The target is a DUF302 domain-containing protein from Enterobacterales, and the sequence used here may represent a single domain of it. Its binding site is a largely helical surface on which nonpolar side chains lie alongside charged ones.

Target sequence: MSVMNRAVAGSLMMLACSAVAEGTPGQETRTVESAYAYQETRQRIISTAEQKGVTLFAEFDHARAAREHHLAMPPTTVLVLGNPLAGTPLMLARPALALDLPLRVLIAQDERGKTQVSYHPAESLKRSAGADERQVAALRPLERLIEAAIR

Starting design, a 91-residue minibinder: SENYEEAEDALLFLVDLNFEVGARALREHYGDKGAEKLIKSLKKDAEKLKKYIKKEVKRLKGKKSEDDIFWMLFGKMSYFFTEEFKKKYLN

Modelled complex:
């Protein structure tokens, strides 16, 4: 592939990434680099959640799913974490929050082999779902718990 | 420093929301009139929990982090969703 073709492809990818980031109002991604490798990061998040009574509702292990279809991708999983004591009353007050709750936590290995932990912050729900500050404040402790587990 | 007011407000708000969930469940099970006395009792319990939360946040300020206070007291709210609650109110 020529230098000109790589430059054009790079420019289009940059523009597409920019457009997605700027054109997705109310959807922000917070990303925190883990101090630990992929499997330990996953286990630390699950263990600290369980210690605090937070439920792991589901896990979408994308890399495993890819392998089952003979495709390869870096280690990538989504944990779905929450507590019905907080989540159920919030969703009854605002049903649209069910699109964003329970919290989905992405654990992925990046191109450097480092583990990144990502989620959509509850603060973004003010724009996307009309959440008020009290609703957002009730969701922040889980986000901080997850970040603390990986430092 | 720590945002103790945020932790307190979040806990108080969650008590109010969990009260509404419990009251809704009682109305659905017993009907509006059948649930009146039980909802009044549940409200008293919710107000007791809110007083307890305010007292504990005040006592623990400067001794524990805002997150430690939140998680410690969050467990007290689990009363509304325990088997104990269901046996008492949702037979």

All structures and effects on binding described here come from a structure prediction model, and none has been measured in a laboratory.

The binder's first helix lies against target residues that include L85, P89, L90, R134 and A138. Its third helix meets target L85 as well, along with K52, V54 and the stretch from P141 to L145. Each variant is made from the best design so far, initially the starting design, and is compared with it.

The first variant combines E6→M and L14→K in the first helix. Binder E6 touches target A137, forms a salt bridge with R140 and lies near the like charge of E133, while binder L14 rests against target A86 and A138. The predicted effect is negative, and the model cannot place the binder reliably. Losing a salt bridge or putting a charge against nonpolar residues could each be responsible.

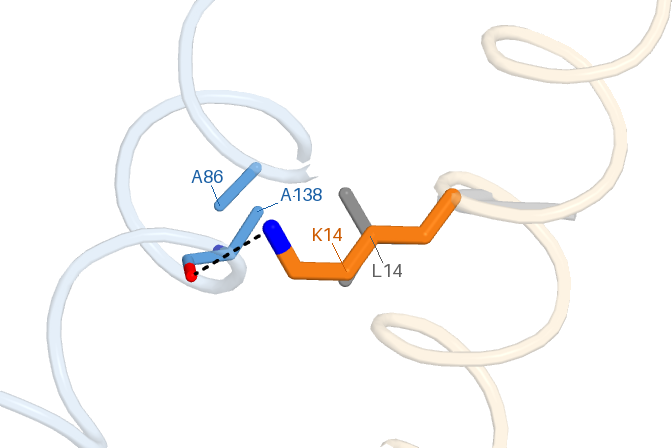
L14→K beside target A86 and A138, with the old side chain in gray, the new one in orange and target residues in blue. Here and below, any dashes link polar atoms that lie close in one sampled model; the discussion ignores those that don't recur across predictions.

In the third helix, W71→D replaces a tryptophan that contacts target K52, V54, P141, L142 and L145. Computed binding goes down sharply, and no dependable arrangement of the complex emerges. A short, charged aspartate is probably a poor partner for this broad, mostly hydrophobic patch.

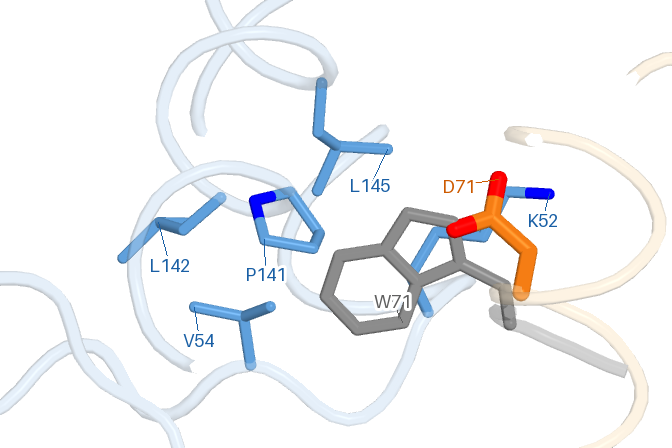
W71→D with target K52, V54, P141, L142 and L145.

The substitution E84→D shortens a third-helix side chain that has no consistent contact with the target. The modelled interface is essentially unchanged. Aspartate keeps the charge and likewise stays clear of the target, so the starting design is retained.

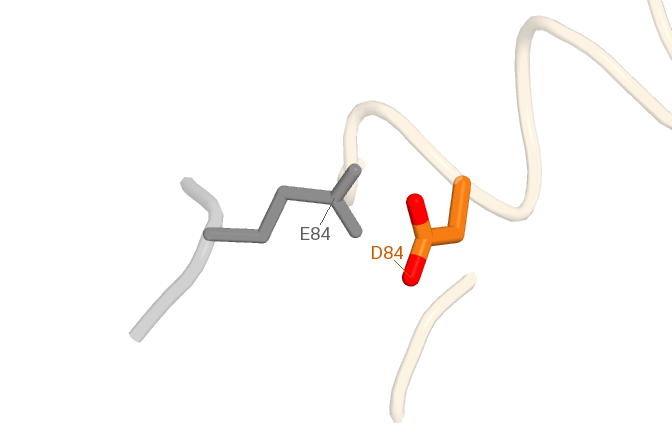
E84→D, with the old binder laid onto the new pose and no target residue close enough to draw.

With W71→Y, a smaller aromatic ring takes the place of the tryptophan on the patch around target P141. Computed binding holds about level, and the substitution is not kept. Tyrosine still touches target K52, P141 and L145 and hydrogen bonds to the backbone of P141 and L142, while binder D68 gains a salt bridge with target K52. These polar contacts may offset the reduced packing.

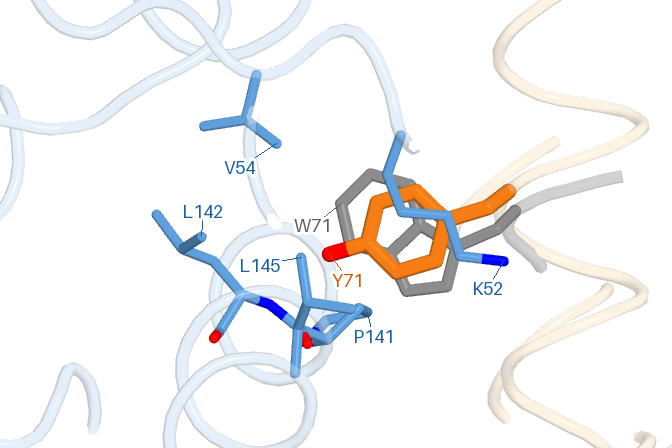
W71→Y with target K52, V54, P141, L142 and L145.

W71→L offers the same patch an aliphatic side chain, and the modelled interface deteriorates. Leucine only grazes target P141 and L145. Some packing appears elsewhere, but binder L14 leaves target A86 and binder E66 loses its salt bridge. Hydrophobic character alone seems insufficient without the breadth of a ring.

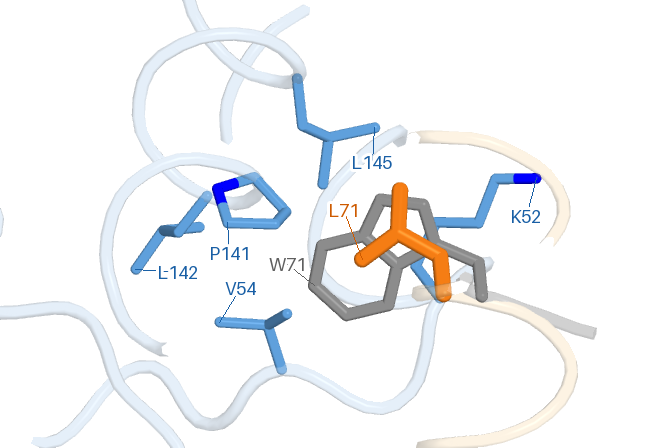
W71→L with target K52, V54, P141, L142 and L145.

The next variant pairs F13→D with L17→N in the first helix. Binder F13 lies against target R134 and Q135, and binder L17 against target P89 and L90. The predicted effect is roughly neutral, so neither is carried forward. Aspartate stays in touch with target R134, asparagine with target P89, and binder V21 picks up target T88. This part of the interface appears to tolerate polar side chains.

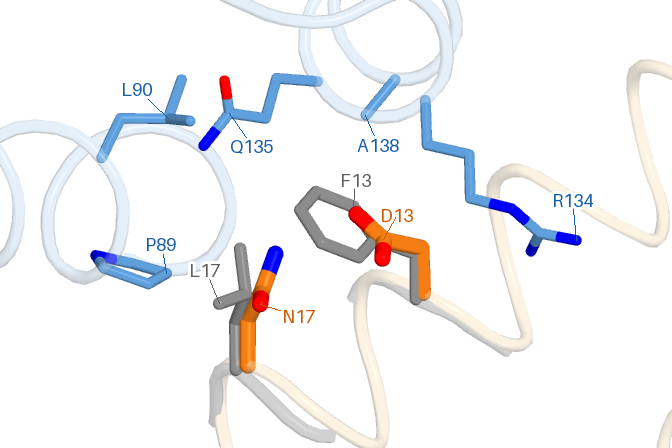
F13→D and L17→N with target P89, L90, R134, Q135 and A138.

E66→Q removes the charge from a third-helix glutamate that forms a salt bridge with target R144. Computed binding goes up, and this variant becomes the best design so far. Glutamine makes only marginal contact with that arginine, so the contacts do not explain the gain. Binder D67 also pairs with target R144, which may make the lost bridge dispensable.

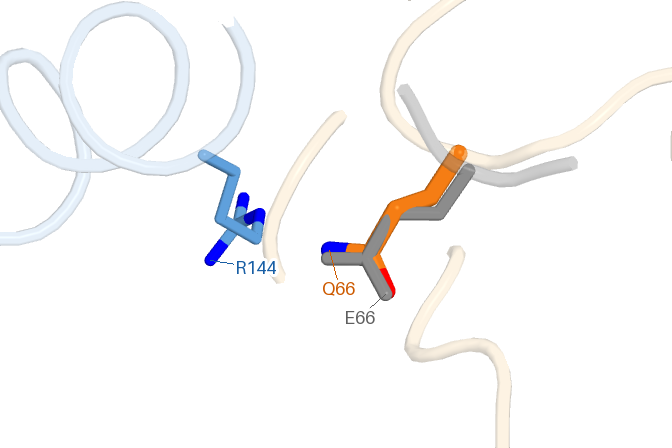
E66→Q beside target R144.

On this background, Q66→W and W71→D replace the glutamine near target R144 and the tryptophan on the hydrophobic patch. The predicted effect is strongly negative, leaving the binder's position uncertain. The result resembles that of W71→D alone, which suggests that a tryptophan at binder position 66 cannot make up for the one removed.

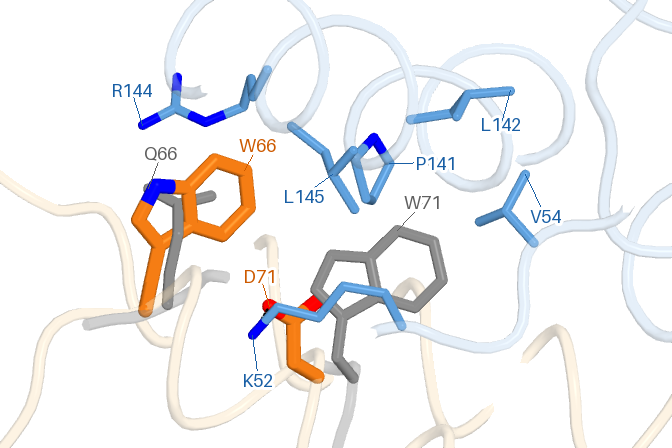
Q66→W and W71→D with target K52, V54, P141, L142, R144 and L145.

V21→M lengthens a first-helix side chain that touches target P89 and L92. Computed binding scarcely moves, and valine stays. Methionine keeps those neighbours and reaches target T88, but the cost of ordering a flexible chain may cancel the added packing.

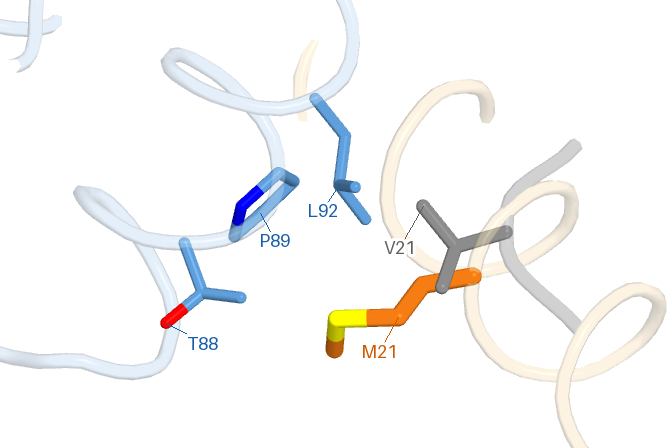
V21→M with target T88, P89 and L92.

W71→L is now made in the presence of binder Q66, again removing the ring that spans the patch from target V54 to L145. The predicted effect is negative. Leucine contacts only target K52 and L145. Binder D67 gains contact with target P141 and binder D68 pairs with target K52, but these apparently cannot replace the ring's coverage.

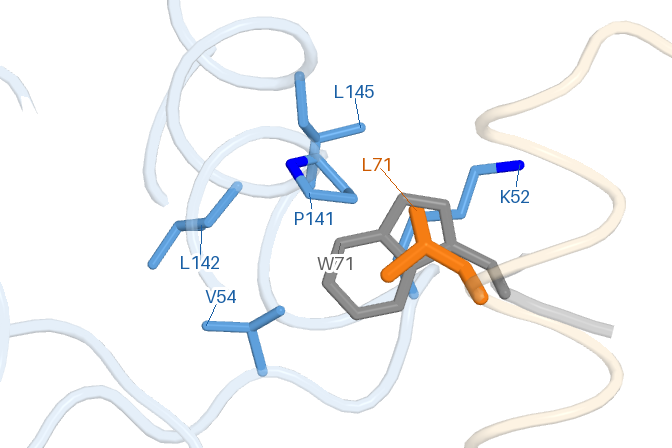
W71→L with target K52, V54, P141, L142 and L145.

Another variant joins D67→K to W71→Y. Binder D67 lies against target R144 and forms a salt bridge with it, a helical turn from where the tryptophan covers its patch. The modelled interface deteriorates. Lysine touches target L145 and A148 and approaches the like charge of K52. Tyrosine again makes its backbone hydrogen bonds, and binder D68 pairs with target K52. Because W71→Y was neutral earlier, the charge reversal is the likelier cause, although it is not tested alone.

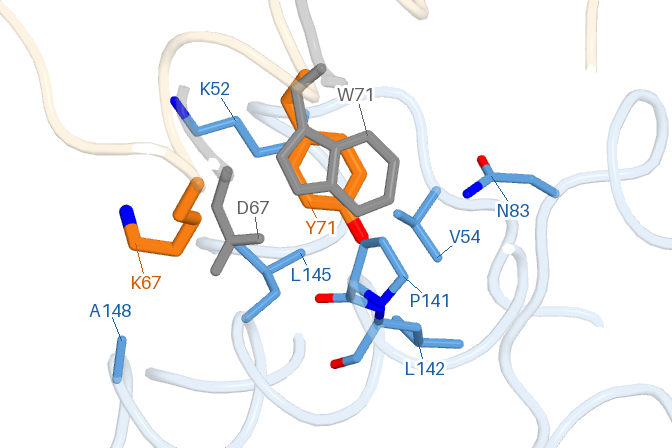
D67→K and W71→Y with target K52, V54, N83, P141, L142, L145 and A148.

W71→Q puts a neutral amide where the tryptophan meets target K52 and its nonpolar neighbours. Computed binding goes down. Glutamine retains only target K52, and binder V21 loses touch with target L92. Even without a charge, a flexible polar side chain seems ill suited to this surface.

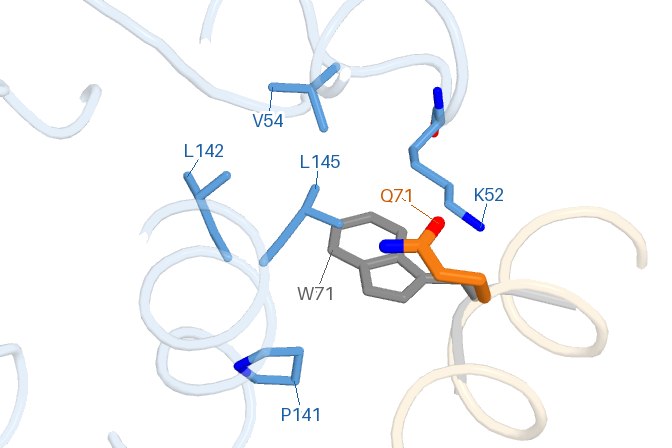
W71→Q with target K52, V54, P141, L142 and L145.

The substitution W71→V exchanges the same ring for a small, branched hydrophobic group. Its predicted effect is negative. Valine also reaches only target K52, and is presumably too short to cover the patch. Of the replacements tried here, only aromatic tyrosine matches tryptophan.

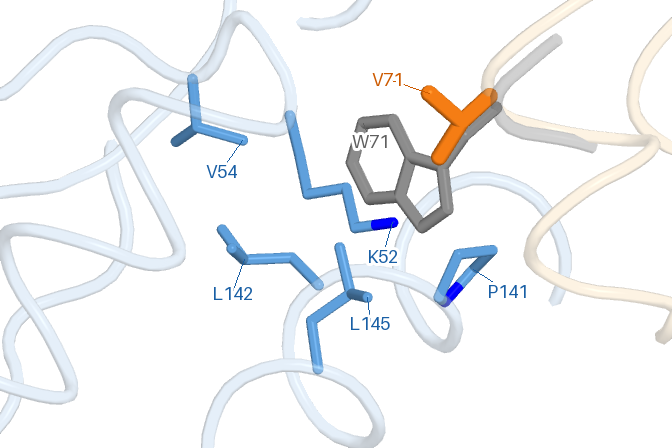
W71→V with target K52, V54, P141, L142 and L145.

At the adjacent position, F70→W enlarges a ring that rests on target P141. The modelled interface improves greatly, making this the best design so far. Tryptophan spans target A138 as well as P141. Binder E6 and A10 gain contact with target A137 and A138 respectively, while binder L14 loses target A86. The larger ring probably fills space over the small alanine and may help the first helix settle.

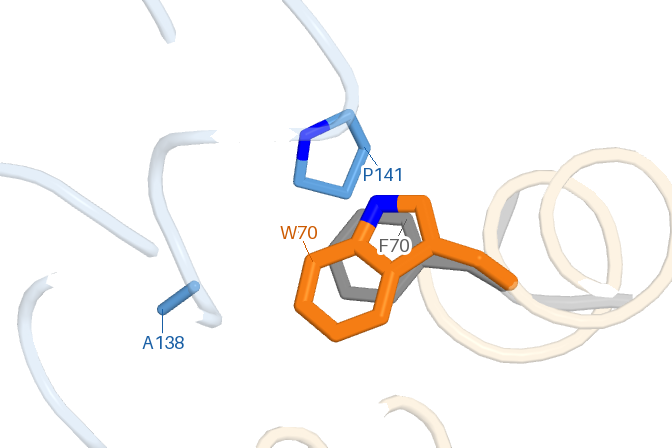
F70→W with target A138 and P141.

F13→Y and E28→Q are then introduced together in the first helix. Binder F13 touches target R134 and Q135, whereas binder E28 has no lasting target contact. The predicted effect is positive, and both substitutions are carried forward. Tyrosine preserves the packing and adds a hydrogen bond to target Q135, while the new glutamine remains outside the interface. That bond is a plausible explanation, but neither substitution is tested separately.

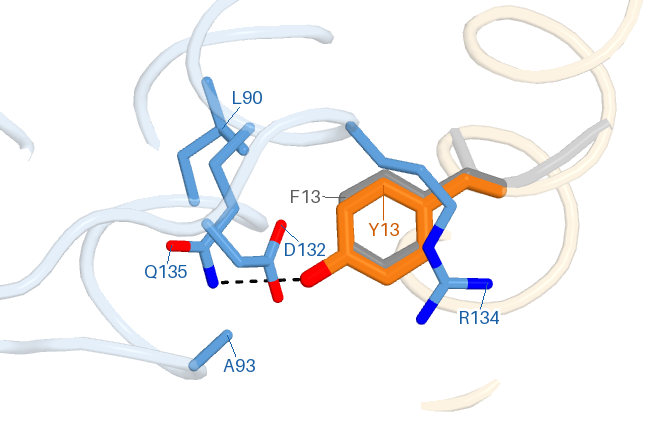
F13→Y with target L90, A93, D132, R134 and Q135.

A10→K places a long, positive side chain where a first-helix alanine sits against target A137 and A138. Computed binding goes down steeply. Lysine keeps those contacts but lies near the like charge of target R144. Binder E6 loses its contact with target A137 and its salt bridge to R144, and binder Y13 loses its hydrogen bond. Crowding and repulsion probably disturb the surrounding interface.

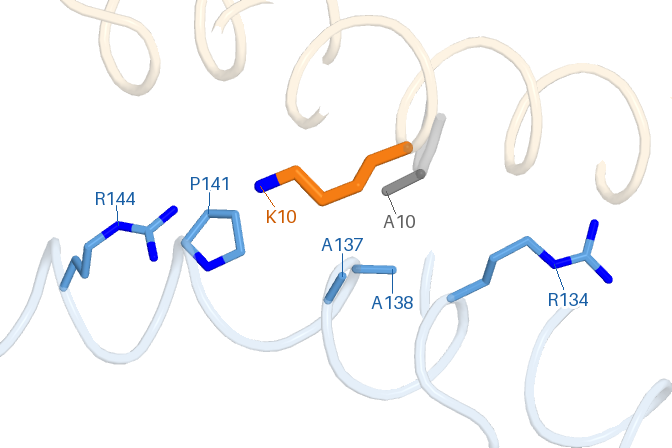
A10→K with target R134, A137, A138, P141 and R144.

The best design overall carries F13→Y, E28→Q, E66→Q and F70→W. Its computed binding is far better than that of the starting design, and its interface is predicted with confidence.

Final sequence: SENYEEAEDALLYLVDLNFEVGARALRQHYGDKGAEKLIKSLKKDAEKLKKYIKKEVKRLKGKKSQDDIWWMLFGKMSYFFTEEFKKKYLN

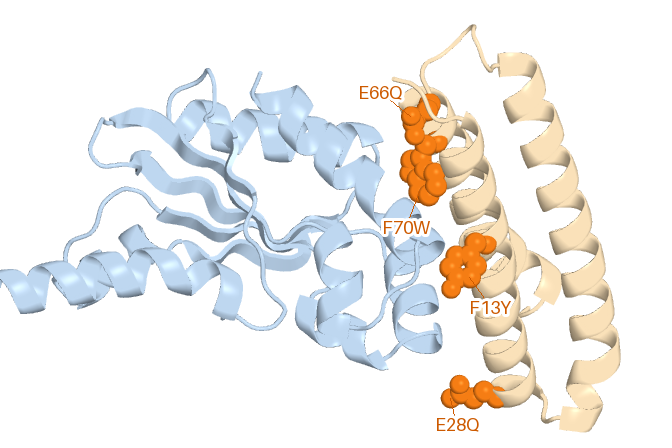
The final complex, with the target in pale blue, the binder in pale orange and side chains that differ from the start as orange spheres.

Against this target, the predictions favor large aromatic side chains on the binder's third helix: tryptophan at position 70 over target A138 and P141, and tryptophan at 71 across K52, V54, P141, L142 and L145, with tyrosine a possible alternative there. They also favor a small residue at binder position 10 and, less certainly, tyrosine at 13 beside target Q135. Acidic binder residues at 6 and 67 complement target R140 and R144, although neutral glutamine is preferred to glutamate at binder position 66. Binder L14, L17, N18, V21, F74, S78 and T82 complete the interface along target N83 to A93, with some latitude at binder positions 17 and 21. The predictions argue against a nonaromatic residue at binder position 71, especially aspartate, and against lysine at 10. Lysine at 14 or 67 also looks unfavorable, though that evidence comes only from paired substitutions.